A nanobody against an OsmC family protein

The site on this OsmC family protein from Pseudomonadota is a mostly helical surface where acidic and basic side chains lie among small and branched hydrophobic ones. A binder has to cover the nonpolar patches while accommodating charges of both signs. Every effect on binding described here comes from calculations on modelled structures, not from experiments.

Target sequence: MQYRTGLSPYELVSAGLAACTVMTMRLYANRKGFPLERASTTVQHEKVPDMMPPDRFTRTIVLDGPLSDDQRARILAIADRCPVDLSLIRGSDVQTELLSASQAADPARLA

Starting nanobody (VHH): EVQLVESGGGLVQAGGSLRLSCVASGISGKYPDFAWYRQPPGNERDWVATIGRKLTIIADSVKGRFTVSRDNAKNTLYLQMNSLEPEDTATYYCWDLFGEIWGQGTLVTVSS

Folding the sequences together gives this model.
């Protein structure tokens, strides 16, 4: 088996989901005054042959701090509300434009 | 206006079962996240369970006896309570987790 040394596009999406998840949980805990000391998230991606859509992202969350079980449950539930999670489950409007070299050099189009 | 109405409470003997319902109205466009709490007579409110979009969390004190589910087509949450004990006697509330709206509660009394 050949070992791959670079991040795949799906590994980059997974990292984005992990970052979004941690930021959302931290912001929520801060707003509610919950004593969340540390949060970490790991996301793995796989293709599932009989699933539609075929992409499964599995999120593993660790919450450190003197949190009650209720507070842990609330923080965990907000993870599903992070914007990247919502984008993945709803889909997105991806628009594509082909530019000529002169169009690409126009600063107004890069703003 | 968002409203939550619990039902299904009543008097039951120890070892029995009850299913509580929480019907949500006035909610538009989303699958809200909910929780069940209970308040035993003369005591503080206790967390029972939380149900999110793809996640269900049950308090250790009732794990294995209580389960939660939802029917999104009916905007209804369920709390299935099995093997009831007198210590489960309480007013049970559902709560819209992020909208921060309480229901009015339904009383469950478990006799020995």
């Amino acid at each position: 088996m050949q070992y791959r040394t670079g991040l795949s596009p799906y590994e980059l999406v997974s990292a984005g989901l992990a970052a979004c998840t941690v930021m959302t949980m931290r912001l929520y805990a801060n707003r509610k005054g919950f004593p969340l000391e540390r949060a970490s998230t790991t996301v793995q991606h796989e293709k599932v042959p009989d699933m539609m859509p075929p992409d499964r992202f599995t999120r593993t969350i660790v919450l450190d701090g003197p949190l009650s079980d209720d507070q842990r449950a609330r923080i965990l539930a907000i993870a599903d509300r992070c914007p990247v999670d919502l984008s993945l489950i709803r889909g997105s409007d991806v628009q594509t434009e082909l530019l000529s070299a002169s169009q690409a050099a126009d600063p107004a189009r890069l703003a | 206006e968002v409203q939550l109405v619990e039902s299904g409470g009543g008097l039951v003997q120890a070892g029995g079962s009850l299913r509580l319902s929480c019907v949500a109205s006035g909610i538009s466009g989303k699958y809200p996240d909910f929780a069940w709490y209970r308040q035993p007579p003369g005591n503080e409110r206790d967390w029972v369970a939380t149900i999110g979009r793809k996640l269900t969390i049950i308090a250790d004190s009732v794990k294995g006896r209580f389960t939660v589910s939802r029917d999104n087509a009916k905007n209804t949450l369920y709390l299935q309570m099995n093997s009831l004990e007198p210590e489960d006697t309480a007013t049970y509330y559902c709560w819209d987790l992020f909208g921060e709206i309480w229901g009015q509660g339904t009383l469950v009394t478990v006799s020995s």

Residues are numbered sequentially along each chain, not by an antibody scheme. Each round edits the parent, the best design so far. Initially, the binder's framework residues Tyr37 and Trp47 meet the target around Asp70, CDR2 reaches from target Ala73 to Ile89, and CDR1 and CDR3 converge on target Arg81.

Round 1 makes p.Leu97Ile in CDR3, and predicted affinity is essentially unchanged. Leucine rests against target Arg74, whereas isoleucine, branched nearer the backbone, only grazes target Tyr28 and Ala77. Binder Thr50 also loses touch with target Ala73. Neither contact appears critical, and the parent stays.

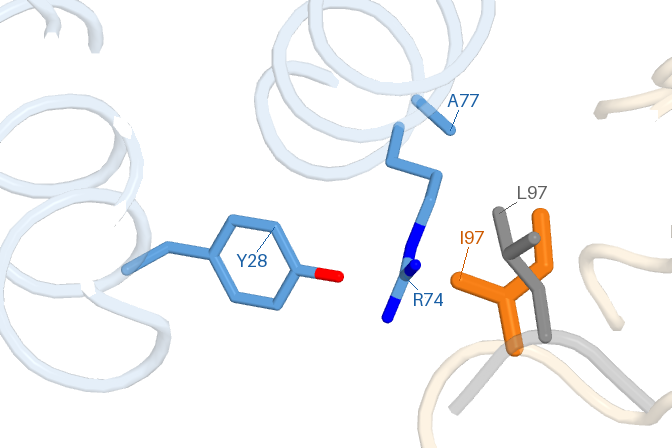
The p.Leu97Ile edit near target Tyr28, Arg74 and Ala77, with the old side chain gray, the new one orange and target residues blue. Only one of the repeated predictions is pictured each time, with dashes for its possible hydrogen bonds; some don't hold up in repeat predictions, and the text doesn't count them.

Round 2 combines p.Tyr31Gly in CDR1 with p.Lys54His in CDR2, and the variant is predicted to bind about as tightly as the parent. Either residue at 31 merely brushes target Arg81. Lys54 hardly reaches target Asp80, while His54 hydrogen-bonds to Asp80 and Asp85 and touches Ile89. Binder Asp33, however, now sits near target Asp80, and repulsion may offset the gains. Neither edit is kept.

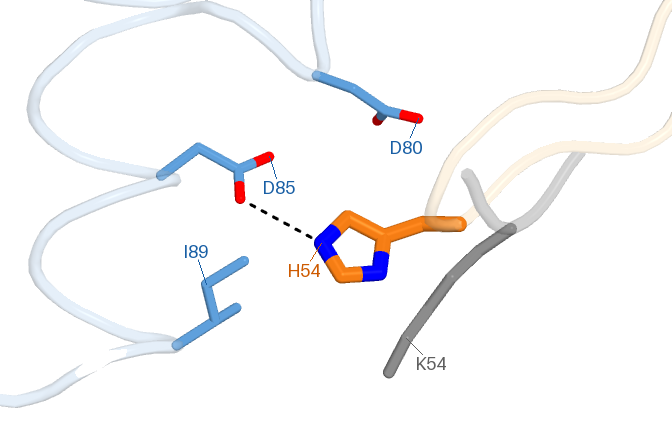
The p.Lys54His edit with target Asp80, Asp85 and Ile89.

Round 3 pairs p.Arg53Lys with p.Leu55Ile in CDR2, leaving predicted affinity about level. Arg53 forms a salt bridge with target Asp85, hydrogen-bonds to the Asp80 backbone and touches Ile89. Lysine loses all this and lies near the positive target Arg81. Compensation may come from binder Lys54, which now pairs with target Asp80, and Ile55, which adds target Ala77 to leucine's Leu76 contact. The parent is retained.

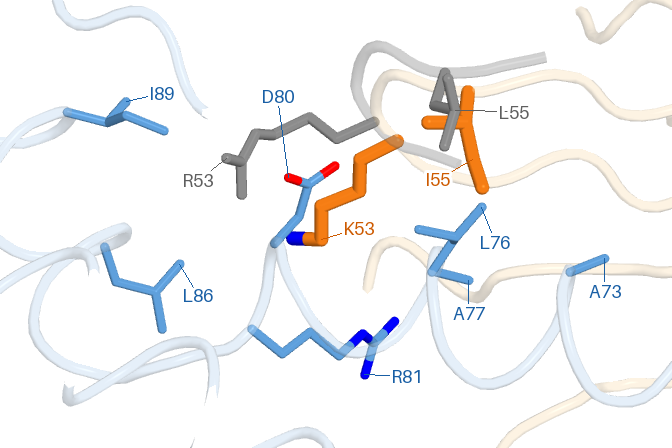
The p.Arg53Lys and p.Leu55Ile edits with target Leu76, Ala77, Asp80, Arg81 and Ile89.

With p.Thr50Asp and p.Arg53Asn in round 4, predicted affinity decreases sharply, and the pair is dropped. The model cannot place the binder reliably, so the new contacts are unknown. Aspartate puts a charge where Thr50 meets the nonpolar target Ala73, and asparagine cannot reproduce arginine's salt bridge to target Asp85. Either could be responsible.

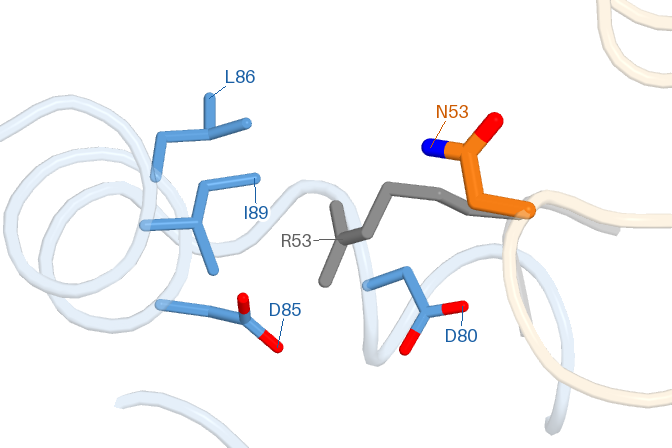
The p.Arg53Asn edit, overlaid on the parent's pose, with target Asp80, Asp85, Leu86 and Ile89.

Round 5 introduces p.Leu55Phe and p.Phe98Arg, with no appreciable shift in predicted affinity. Phe55 covers target Ala77 as well as Leu76. In CDR3, Phe98 touches target Tyr28, Ala77, Ile78 and Arg81, but arginine keeps only Arg81, a fellow positive charge. Binder Asp33 also loses its salt bridge to that residue. Extra hydrophobic contact at 55 may mask these losses. The parent stands.

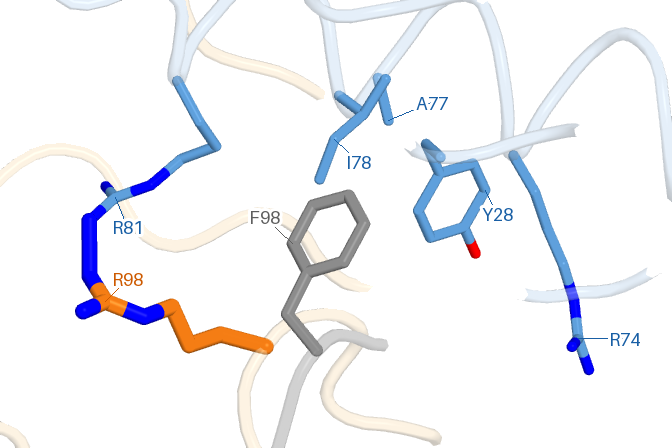
The p.Phe98Arg edit with target Tyr28, Ala77, Ile78 and Arg81.

In round 6, p.Phe98Leu alone is predicted to bind much like the parent and is not adopted. Leucine retains target Ile78 and Arg81 while giving up Tyr28 and Ala77, and binder Glu100 gains a salt bridge to target Arg31. An aromatic ring seems dispensable at 98.

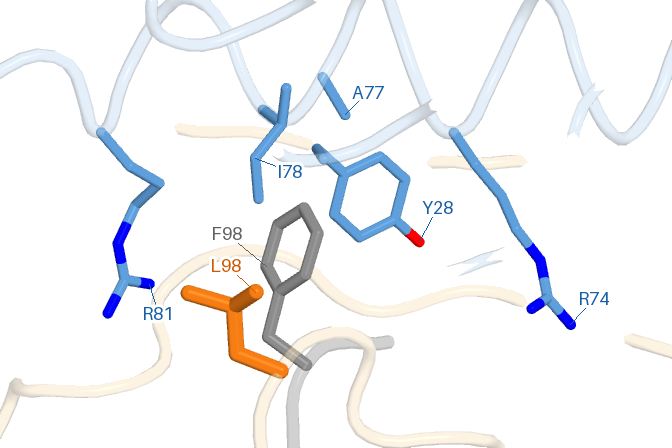
The p.Phe98Leu edit with target Tyr28, Ala77, Ile78 and Arg81.

Predicted affinity holds steady under p.Tyr31Phe in round 7. Both rings only skim target Arg81, so the tyrosine hydroxyl apparently contributes little. The parent keeps its tyrosine.

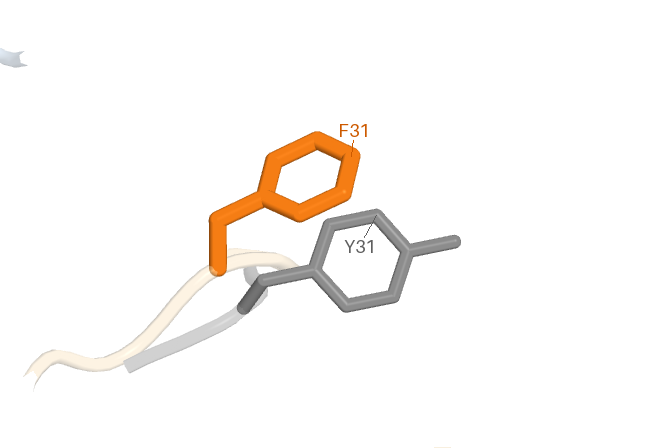
The p.Tyr31Phe edit, with no target residue near enough to draw.

Round 8 places p.Leu97Phe and p.Glu100Tyr in CDR3, and the variant is predicted to bind far more weakly. No dependable bound structure emerges. A ring at 97 may crowd target Arg74, where leucine fits, and tyrosine cannot form Glu100's salt bridge with target Lys32. The effects cannot be separated, and both edits are discarded.

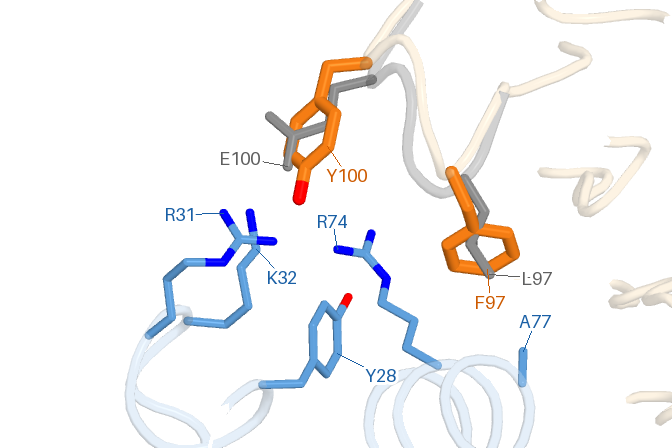
The p.Leu97Phe and p.Glu100Tyr edits, overlaid on the parent's pose, with target Tyr28, Arg31, Lys32 and Arg74.

Round 9 makes p.Asp33Pro in CDR1, and predicted affinity increases. Aspartate's salt bridge with target Arg81 gives way to proline's nonpolar contact with target Ala77. Binder Leu97 now reaches target Ile78, and Phe98 leaves target Tyr28, meets Asp80 and forms a backbone hydrogen bond to Arg81. Proline may suit this spot because it restrains the loop and spares the cost of stripping water from a charge. This variant becomes the parent.

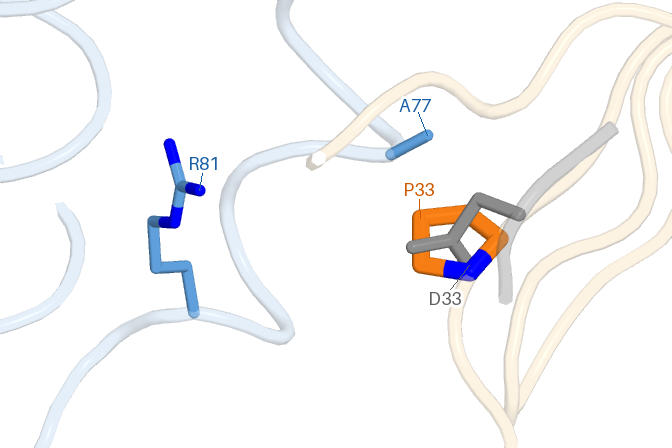
The p.Asp33Pro edit with target Ala77 and Arg81.

Round 10 applies p.Lys54His and p.Leu97Ile to the new parent, with little effect on predicted affinity. Neither residue at 54 engages the target consistently, and Ile97 trades target Arg74 and Ile78 for Ala77. The two aliphatic isomers again look interchangeable, and nothing is carried forward.

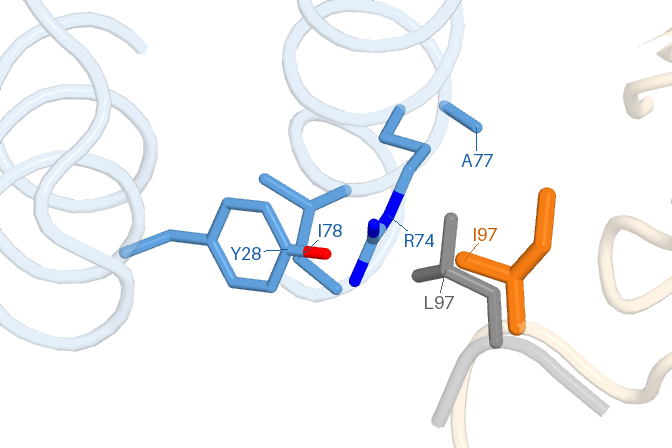
The p.Leu97Ile edit with target Tyr28, Arg74, Ala77 and Ile78.

On its own in round 11, p.Lys54His also leaves predicted affinity where it was. Like lysine, histidine makes no lasting contact here, so its hydrogen bonds in round 2 seem to depend on context. Lys54 remains.

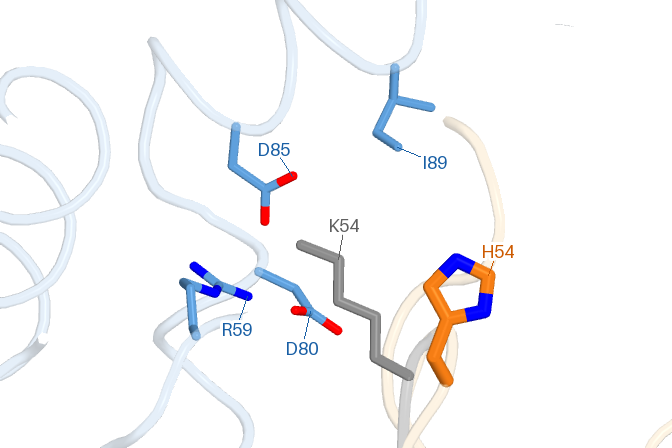
The p.Lys54His edit with target Arg59, Asp80, Asp85 and Ile89.

Round 12 brings together p.Gly52His in CDR2 and p.Trp95Asn in CDR3, and predicted affinity decreases steeply. The binder's position becomes too uncertain to assign contacts. Gly52 lies just within reach of target Asp80, where histidine may not fit, and asparagine removes the broad ring that Trp95 lays against target Arg74. Either might explain the result, and the parent is unchanged.

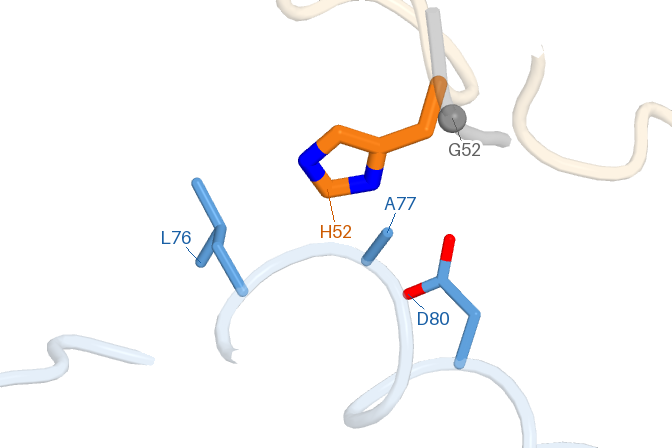
The p.Gly52His edit with target Leu76, Ala77 and Asp80.

The round 13 variant, carrying p.Pro33Ala and p.Phe98Arg, is predicted to bind more weakly and is set aside. Alanine scarcely reaches target Ala77, which proline contacts well. Arg98 loses phenylalanine's contacts with target Ile78 and Asp80 and its backbone hydrogen bond, while bringing positive charge beside target Arg81. Since arginine is tolerated in round 5, it cannot safely take all the blame.

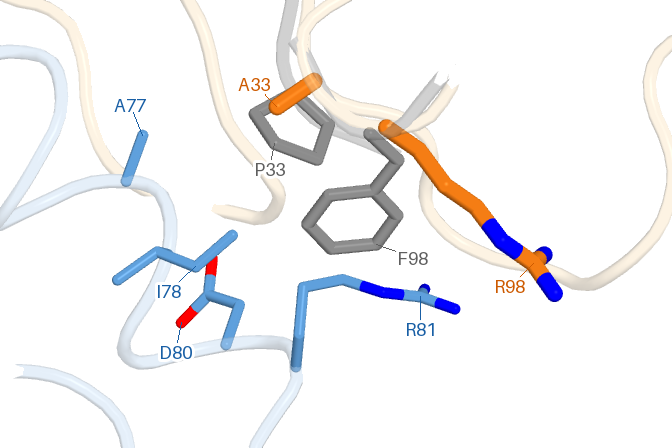
The p.Pro33Ala and p.Phe98Arg edits with target Ala77, Ile78, Asp80 and Arg81.

Round 14 makes p.Leu55Ser, and predicted affinity decreases. Leucine sits against target Leu76, whereas the small, polar serine finds no stable partner. With isoleucine and phenylalanine tolerated in earlier pairs, this suggests that position 55 needs hydrophobic bulk. Leu55 stays.

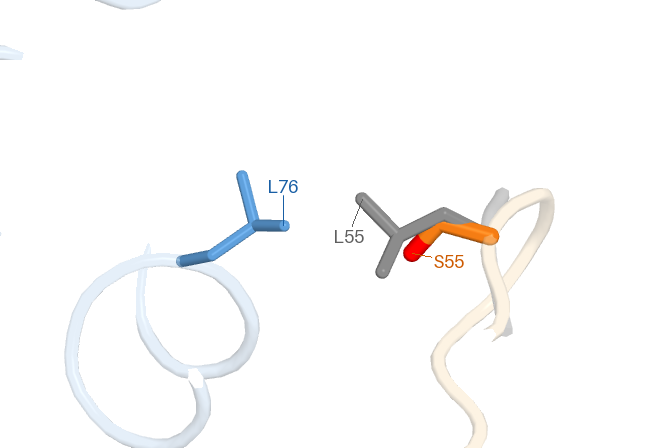
The p.Leu55Ser edit with target Leu76.

In round 15, p.Tyr31Gly alone is predicted to bind more weakly and is not kept. Tyr31 has no persistent target contact in this parent, and glycine only grazes target Arg81, so the effect is probably indirect. Binder Pro33 gains contact with Arg81, but Phe98 loses its backbone hydrogen bond to that residue and its contact with target Asp80.

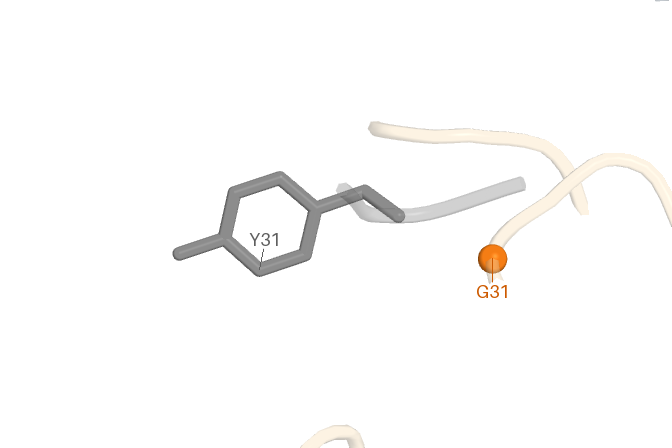
The p.Tyr31Gly edit, with no target residue within drawing range.

Round 16 joins p.Tyr31Gly with p.Phe98Leu, and the variant is predicted to bind more tightly, becoming the parent. Gly31 again brushes target Arg81. Leu98 keeps only Arg81 of phenylalanine's partners, and Pro33 shifts there from target Ala77. Binder Thr50 regains target Ala73, and Arg53 recovers its hydrogen bond to the target Asp80 backbone. Only Leu98 distinguishes this variant from round 15, yet it brings no gain in round 6, so its benefit appears to depend on the CDR1 sequence. The contacts do not clearly explain why.

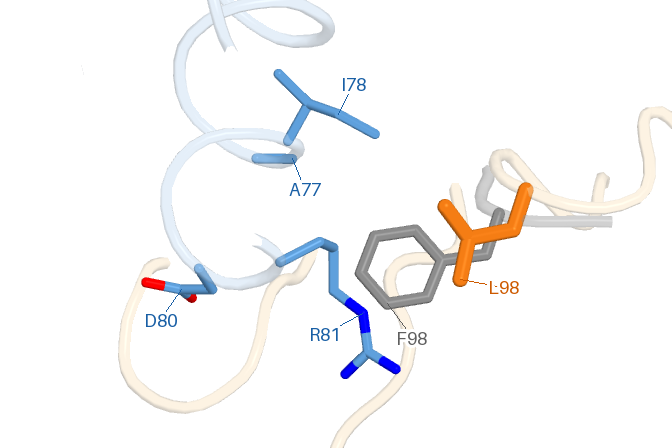
The p.Phe98Leu edit with target Ala77, Ile78, Asp80 and Arg81.

The best design overall carries p.Tyr31Gly, p.Asp33Pro and p.Phe98Leu. It is predicted to bind far more tightly than the starting nanobody, although confidence in its modelled interface is only moderate.

Final sequence: EVQLVESGGGLVQAGGSLRLSCVASGISGKGPPFAWYRQPPGNERDWVATIGRKLTIIADSVKGRFTVSRDNAKNTLYLQMNSLEPEDTATYYCWDLLGEIWGQGTLVTVSS

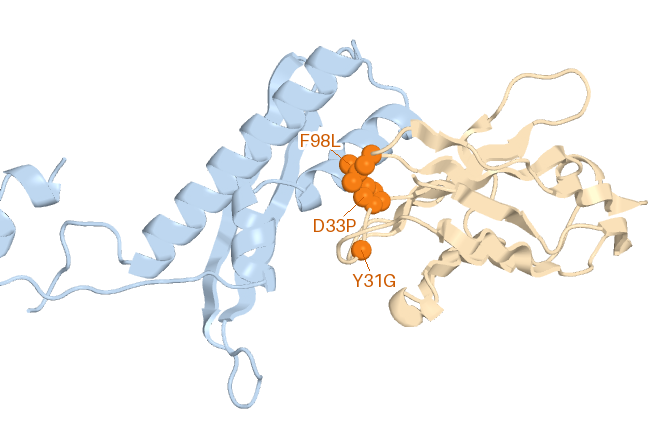
The whole final complex, with the target pale blue, the binder pale orange and side chains that differ from the start as orange spheres.

For this target, the predictions favor nonpolar contact along the helical face, flanked by charge pairs. On the binder, that means Pro33 and Leu98 against target Arg81, a sizeable hydrophobe at 55 against target Leu76, and an aliphatic residue at 97. Glycine at 31 is favored only together with Leu98. Binder Arg53 pairs with target Asp80 and Asp85, though lysine is tolerated alongside Ile55, and binder Glu100 pairs with target Lys32. Binder Tyr37, Trp47 and Ile57 cover the stretch from target Asp69 to Leu76 and Trp95 meets target Arg74, but none is tested individually.

The predictions argue against a small polar residue at binder position 55 and against Ala33 combined with Arg98. They most strongly disfavor Asp50 with Asn53, Phe97 with Tyr100, and His52 with Asn95, without showing which member of each pair does the damage.